# Fitting a minibinder to an alpha/beta hydrolase-like domain

A phenylalanine on a target strand anchors this site, with a helix on one side and a stretch of accessible backbone on the other. The target is a bacterial KANL3/Tex30 alpha/beta hydrolase-like domain-containing protein, and the binder has 77 residues.

Target sequence: MTSLAAAAEPLPRVRGIVFFGFPLHRPGTPGTDRAEHLSDVTIPMLFLQGTRDKLADLNLLQPICSKLKATLHIIDGGDHSFNVRKSADKTMDDAYDEMAEVVARWAKG

Starting binder: NEEKISKKDFKKQVKEKIKELEEEEKKNKGKDPMISMMIRVLKRLLKLLSSKKFVLPEGGPGGKSKSYEIVIKIANQ

A model of the two together, with the target as the first chain:
């Protein structure tokens, strides 16, 4: 069996924050004020954001994440609650699997 | 000298977050789809963390023991 060191070894290399649909702004009212204080966060950040999320214009969010050196993962077709339209190439279960995989990989380092 | 969170401790935090979200779901009678989505995603994460493919990270520096939590934040505001 795995040694006692495995029980003590960190799986995530860092403490971090995961945002499920960061509410950057209200629908129809683009702005970045809600993200201003994120520069004070000293631990890693992961943003999971849908392309149809009306509370976060990705054209505004992407540069913010880049400046913060935060990880941004975009869920194609997802709205604010990560509902995706049924299609030949994606289901809700596919979206949930994708998000879980991303969080696991990000937490591992 | 700080120690990183262990896989066992991370799984425990994920389980505790799931329980917290399940209680919140009961309080608002399933009316918030963000809570239901997070529960489903976190349960899948827990399954992945239980996989033997999930390789052990490097050990932290020896000495003083300290843990940092990963905060899973629901950004629904």
């Amino acid at each position: 069996m795995t040694s006692l060191a495995a029980a003590a070894e960190p799986l995530p290399r860092v403490r971090g924050i995961v945002f499920f649909g960061f509410p950057l702004h209200r629908p129809g009212t683009p702005g970045t004020d809600r993200a201003e204080h994120l520069s004070d966060v000293t631990i890693p950040m992961l943003f999971l954001q849908g392309t149809r999320d009306k509370l976060a214009d990705l054209n505004l969010l992407q540069p913010i994440c880049s400046k913060l050196k935060a990880t941004l993962h975009i869920i194609d077709g997802g709205d604010h609650s990560f509902n995706v339209r049924k299609s030949a190439d994606k289901t809700m279960d596919d979206a949930y699997d994708e998000m879980a995989e991303v969080v696991a990989r990000w937490a591992k380092g | 000298n700080e120690e990183k969170i262990s896989k066992k401790d991370f799984k425990k935090q994920v389980k505790e977050k799931i329980k917290e979200l399940e209680e919140e779901e009961k309080k608002n009678k399933g009316k918030d789809p963000m809570i239901s989505m997070m529960i489903r995603v976190l349960k899948r994460l827990l399954k992945l963390l239980s996989s033997k493919k999930f390789v052990l990270p490097e050990g932290g520096p020896g000495g003083k023991s300290k843990s940092y939590e990963i905060v899973i934040k629901i950004a629904n505001q």

All structures and binding effects here come from computation, and none is an experimental result.

The binder's second helix initially lies against target F20 and the helix spanning D93 to K108, while its tail runs beside target G16 to F19. Each variant is built on and compared with the incumbent, the best design so far.

## 1. What does L48->I do?

Prediction: Affinity rises in the model, and I48 is carried forward. On the binder's second helix, leucine packs on target A100 and E101. Isoleucine keeps both and adds A104, so branching nearer the backbone may suit this alanine-rich surface. Binder E69 also picks up target R13.

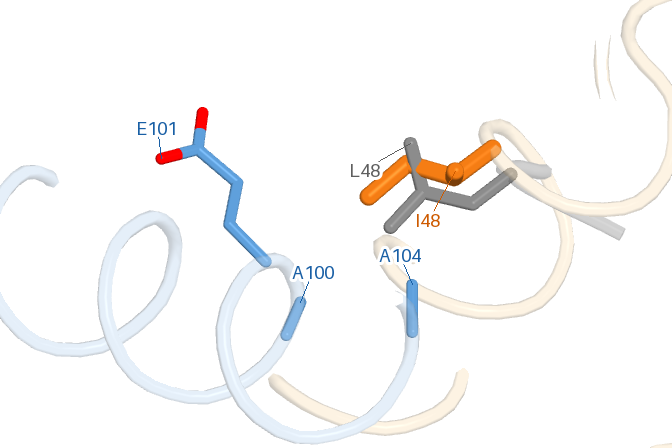
L48->I beside target A100, E101 and A104, with the old side chain gray, the new one orange and target residues blue. These views use one predicted model apiece and draw its polar contacts as dashes; some don't hold up in repeat predictions, and the text doesn't count them.

## 2. How do F54->Y and Y68->I fare?

Prediction: The pair ranks higher and becomes the incumbent. Both sit in binder loops. Y54 retains phenylalanine's packing on target A104 and K108 and adds a hydrogen bond to the A104 backbone. I68 only grazes target R13 and R15, where tyrosine rests on R15. The new bond may help, but neither substitution is tested alone.

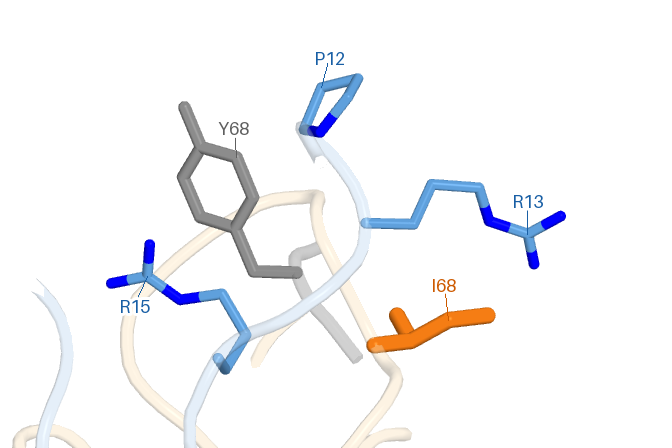
Y68->I with target P12, R13 and R15.

## 3. What follows from V71->K?

Prediction: The ranking barely moves, so V71 stays. In this binder loop, lysine keeps valine's backbone bond to target V18, adds one to G16 and lies against L11 and V14. Binder K73 gains a backbone bond to target F20, but binder M37 loses its packing there, perhaps offsetting the gains.

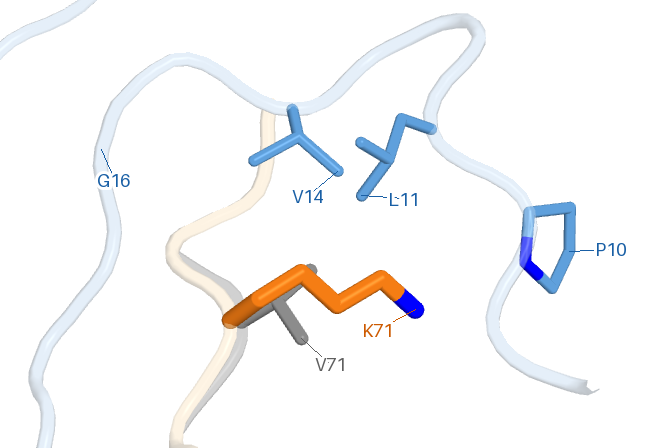
V71->K with target P10, L11, V14 and G16.

## 4. What about I68->F with I72->L?

Prediction: Modelled affinity holds level, and the incumbent stands. In the binder's loop, F68 settles on target R15 and A107, a fuller contact than isoleucine makes. Position 72 trades target F20 for V18. Rearranging these hydrophobic contacts brings no evident benefit.

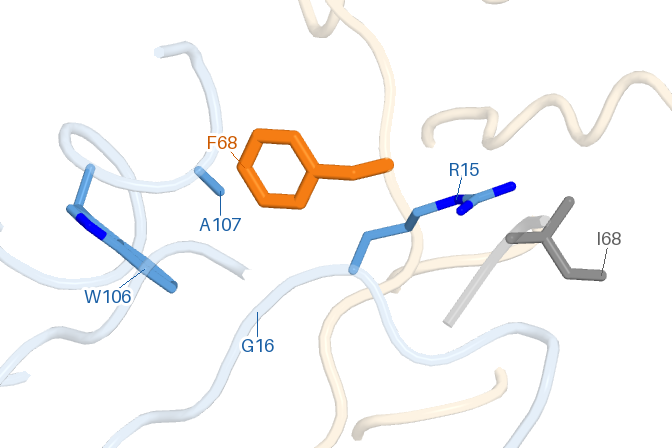
I68->F near target R15, G16, W106 and A107, with the old binder overlaid on the new pose.

## 5. What is the effect of M38->L and K73->Y?

Prediction: The variant ranks alongside the incumbent and is set aside. Binder helix residue L38 covers target F20 as methionine does, suggesting that either nonpolar chain serves. On the binder's strand, Y73 keeps target F19 and reaches M1, but lacks lysine's backbone bond to V18.

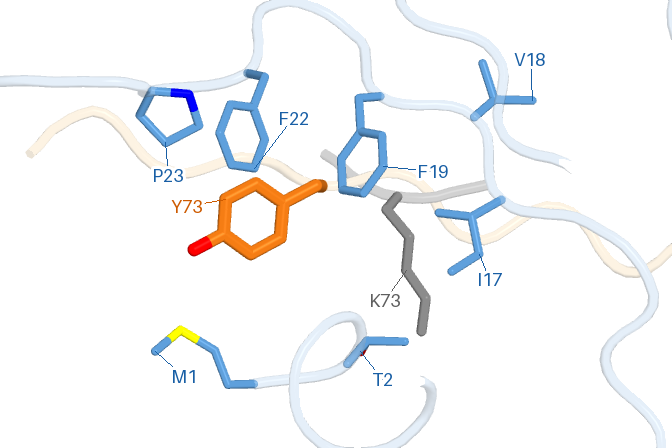
K73->Y with target M1, V18, F19 and their neighbours.

## 6. How does M37->W, P61->E and S67->D turn out?

Prediction: The trio is predicted to weaken binding and is dropped. Binder helix residue W37 keeps methionine's contacts with target F20, F82, Y96 and M99 and adds S81, which binder P33 loses. The rigid ring may crowd this pocket, although binder A75 gains a hydrogen bond to target H80.

The loop substitutions could also be responsible. E61 loses proline's light touch on target R15 and A107 to G109, and D67 merely packs on target R13, where serine bonds to the backbone.

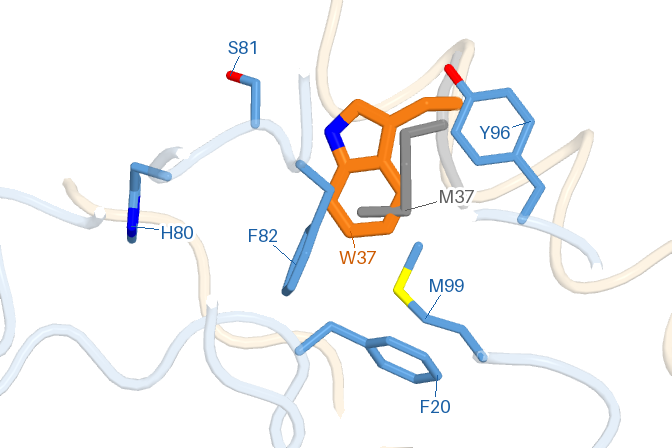
M37->W among target F20, H80, S81, F82, Y96 and M99.

## 7. Where do V55->W and G60->V lead?

Prediction: The rank is essentially unchanged, and neither is kept. Binder V55 brushes target K108, whereas tryptophan finds no lasting partner, and loop position 60 has none before or after. The pose shifts and the backbone of binder Y54 bonds to target K108, but the added bulk appears to go unused.

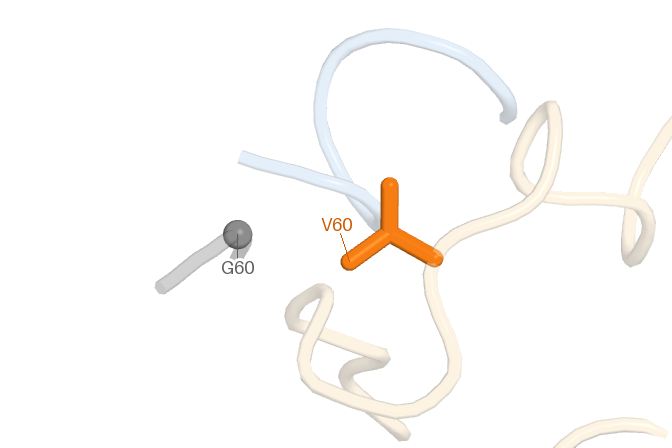
G60->V with the old binder overlaid on the new pose and no target residue close enough to draw.

## 8. What does K73->R change?

Prediction: Computed affinity stays about the same, so lysine remains. Arginine preserves the charge on the binder's strand but only skims target S3, giving up F19 packing and the backbone bond to V18. The contacts do not explain why this costs so little.

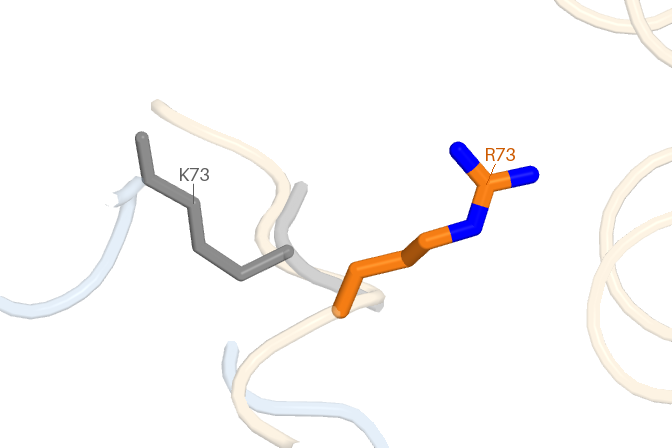
K73->R with the old binder overlaid on the new pose and no target residue within drawing range.

## 9. What comes of M34->I, E69->R and V71->W?

Prediction: The variant ties roughly with the incumbent, which stays. Binder helix residue I34 adds target S81 to H80. In the loop, R69 remains as peripheral as glutamate, while W71 packs on target V18 and moves the backbone bond from V18 to G16. The pose shifts, binder V55 bonds to target K108 and binder I72 leaves target F20, so gains and losses may cancel.

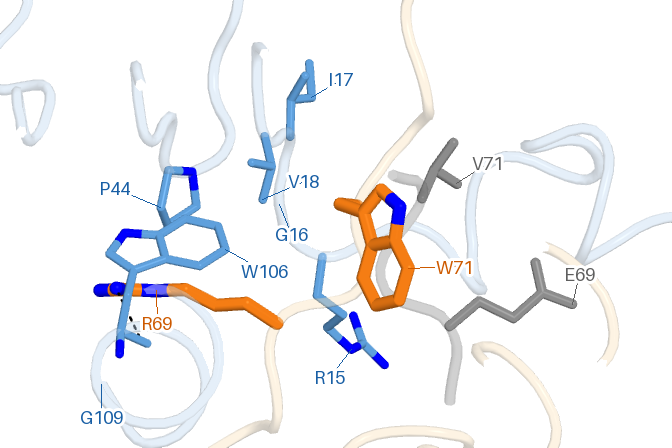
V71->W and E69->R with target R15 to V18, P44, W106 and G109.

## 10. How do G62->I and S65->E perform?

Prediction: No clear change in rank follows, and both are left behind. Neither binder loop position starts with a steady contact. I62 now packs on target A107, and E65 forms a salt bridge with target R15. The cost of desolvating charges and ordering a flexible loop may absorb the benefit.

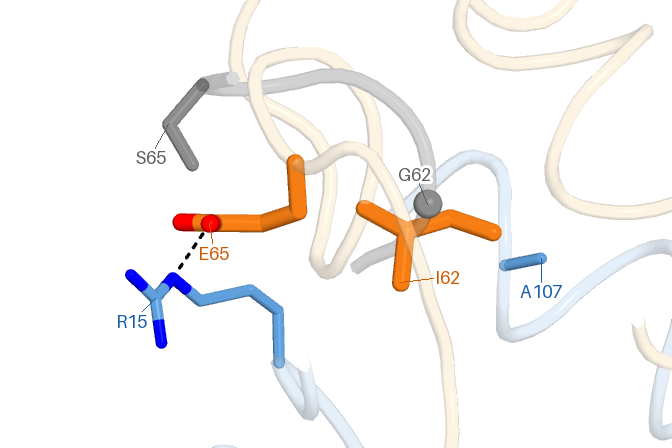
G62->I and S65->E with target R15 and A107.

## 11. What happens with Q77->V?

Prediction: Expected affinity is much the same, and glutamine stays. At the binder's C-terminus, valine reaches target P23 and R34, where glutamine has no stable contact. Binder S67 also bonds to target R13. A chain end may be too mobile for its packing to count for much.

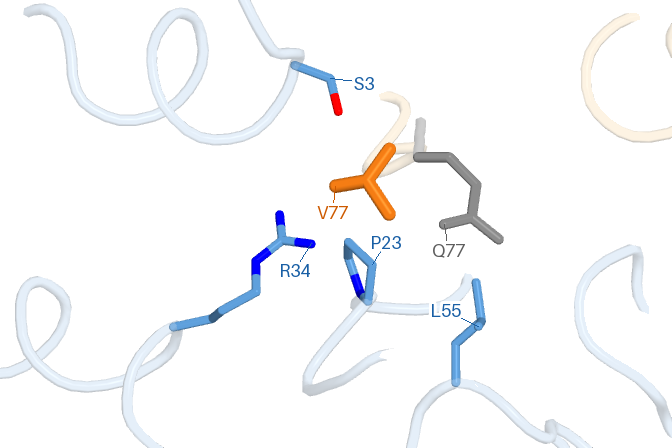
Q77->V with target S3, P23, R34 and L55.

## 12. What do E3->L and K73->L bring?

Prediction: Together they are predicted to strengthen binding, giving a new incumbent. Glutamate 3, in the binder's N-terminal loop, has no steady partner, but leucine nestles against target R15, P44, W106 and A107. Binder E2 joins in, packing on target P44 and pairing with the backbone of A107 and K108.

L73 only grazes target V18 and F20, losing lysine's backbone bond and F19 packing. Covering the nonpolar patch with L3 is the likelier explanation, though it is not isolated.

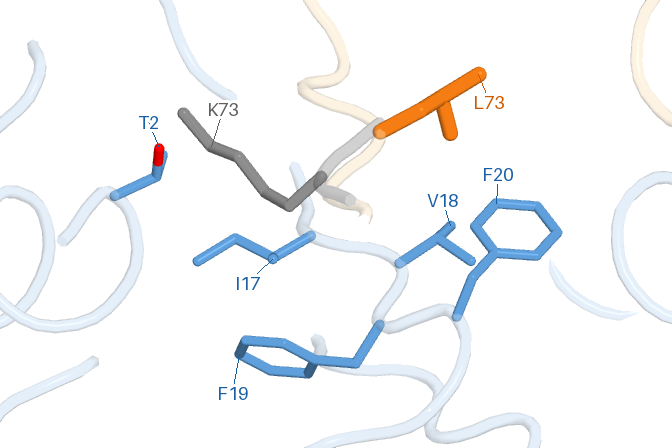
K73->L with target T2 and I17 to F20.

## 13. What results from E2->P, K4->P and I70->P?

Prediction: Modelled affinity rises, and all three binder loop prolines are adopted. P2 rests on target K108, giving up glutamate's backbone bonds and its contacts with P44 and G109. P4 packs on target R15 and bonds to it through the backbone, where lysine hardly touches. P70 also packs on R15, replacing a faint contact with G16.

Binder L3 leaves R15 but gains a backbone bond to target A107, while binder I68 and V71 engage target R13. Proline restricts backbone motion and may hold these loops in a useful shape, though individual contributions are unknown.

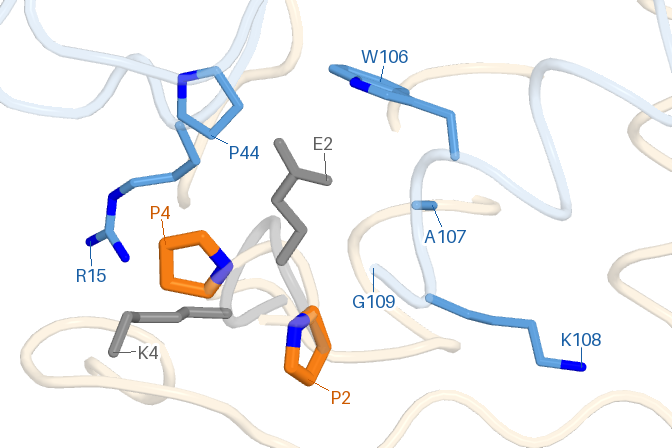
E2->P and K4->P with target R15, P44 and W106 to G109.

## 14. How do L45->F and E69->M compare with the incumbent?

Prediction: The variant ranks far lower and is discarded. Binder helix residue F45 touches the same target V103 and A104 as leucine. Loop residue M69 moves from the fringe of target R13 onto P44 and W106, which binder L3 loses. The pose shifts, binder P2 leaves target K108 and binder Q77 reaches target P23. Either the ring's bulk or competition from methionine could be dislodging the N-terminus.

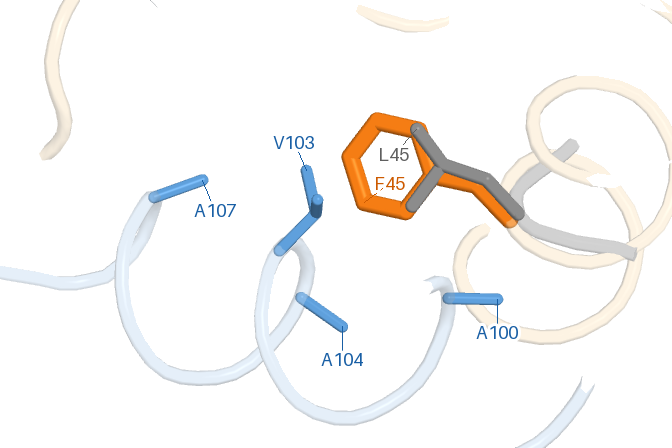
L45->F with target A100, V103, A104 and A107.

## 15. What is the outcome of V41->I, L42->A and L73->M?

Prediction: Computed affinity falls sharply, and the incumbent remains. Binder I41 keeps valine's partners, target F20, Y96, M99 and A100, but may crowd the interface, since binder M37 loses M99 and binder P33 loses S81. Position 42 has no steady target contact either way, so alanine might instead loosen the binder's own fold.

In the incumbent, strand residue L73 now packs on target V14 and I17 and pairs with the backbone of G16 and V18. Methionine keeps only the V18 bond and turns to L11. Binder V71 also loses its backbone bond to target R15, though binder I72 gains V18 packing. No single cause can be assigned.

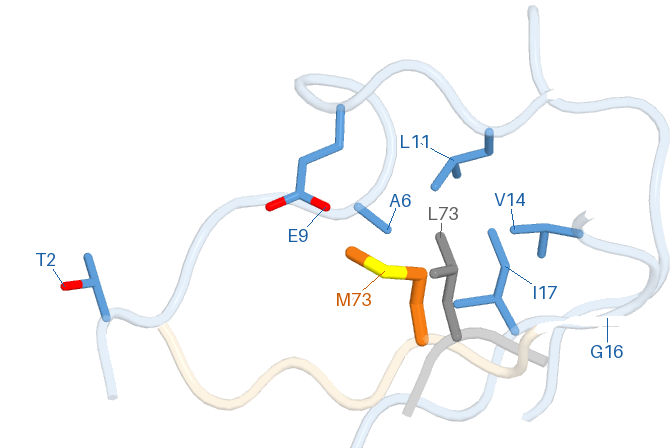
L73->M with target L11, V14, G16, I17 and nearby residues.

## 16. What do F10->Y, E69->L and I72->A do?

Prediction: They are predicted to weaken binding greatly and are not retained. On the binder's first helix, Y10 still meets target A107. In the loop, L69 swaps a faint touch on target R13 for one on A107, and A72 contacts V14 in place of R15 and G16. The pose shifts and binder V55 bonds to target K108, but binder P2 loses K108 and L3 loses P44 and W106. That recurring loss may explain the drop.

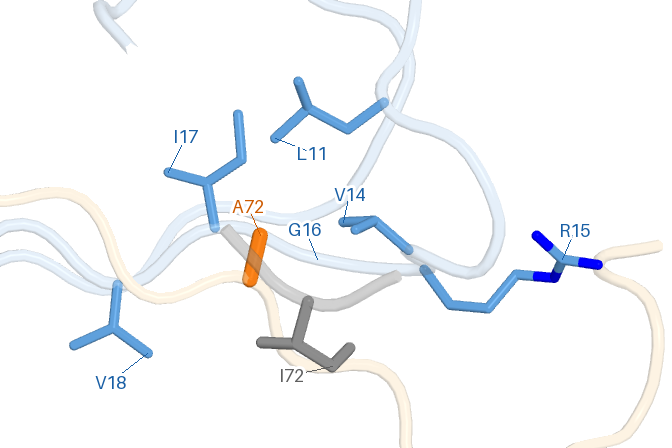
I72->A with target L11 and V14 to V18.

## 17. What follows from Y54->F with G62->K?

Prediction: The ranking is about level, so the incumbent is kept. Binder F54 still packs on target A104 and K108 without tyrosine's hydrogen bond. Loop residue K62 loses glycine's slight contact with target R15. The ring therefore seems to matter more than its hydroxyl.

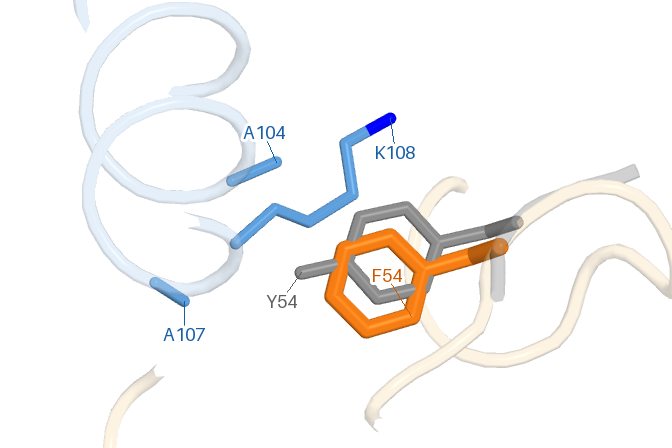
Y54->F with target A104, A107 and K108.

## What does this target want from a binder?

The best design is variant 13, which ranks far above the start and has a confidently predicted interface. It carries E2->P, E3->L, K4->P, L48->I, F54->Y, Y68->I, I70->P and K73->L.

Final binder: NPLPISKKDFKKQVKEKIKELEEEEKKNKGKDPMISMMIRVLKRLLKILSSKKYVLPEGGPGGKSKSIEPVILIANQ

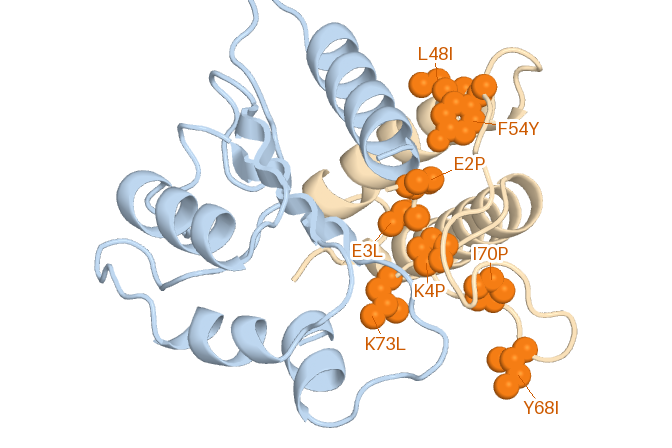
The final complex, with the target pale blue, the binder pale orange and side chains that differ from the start as orange spheres.

The predictions favor a helix with moderately sized nonpolar side chains: binder M37, M38 and V41 around target F20, and L45 and I48 along target A100 to A104. Binder R44 supplies salt bridges to target D93 and D97, though it is never varied. An aromatic ring at binder 54 covers target A104 and K108.

They also favor binder L3 on target P44 and W106, prolines at 2, 4 and 70, and a tail whose backbone pairs with target R13 to F20 through binder V71, L73 and A75.

Treat larger side chains at binder 37, 41 and 45, and alanine at 42 or 72, with caution, since each appears in a lower-ranked combination. Above all, avoid changes that pull L3 off its patch or loosen the backbone pairing. Extra contacts from binder 62, 65 and 77 bring no clear predicted gain.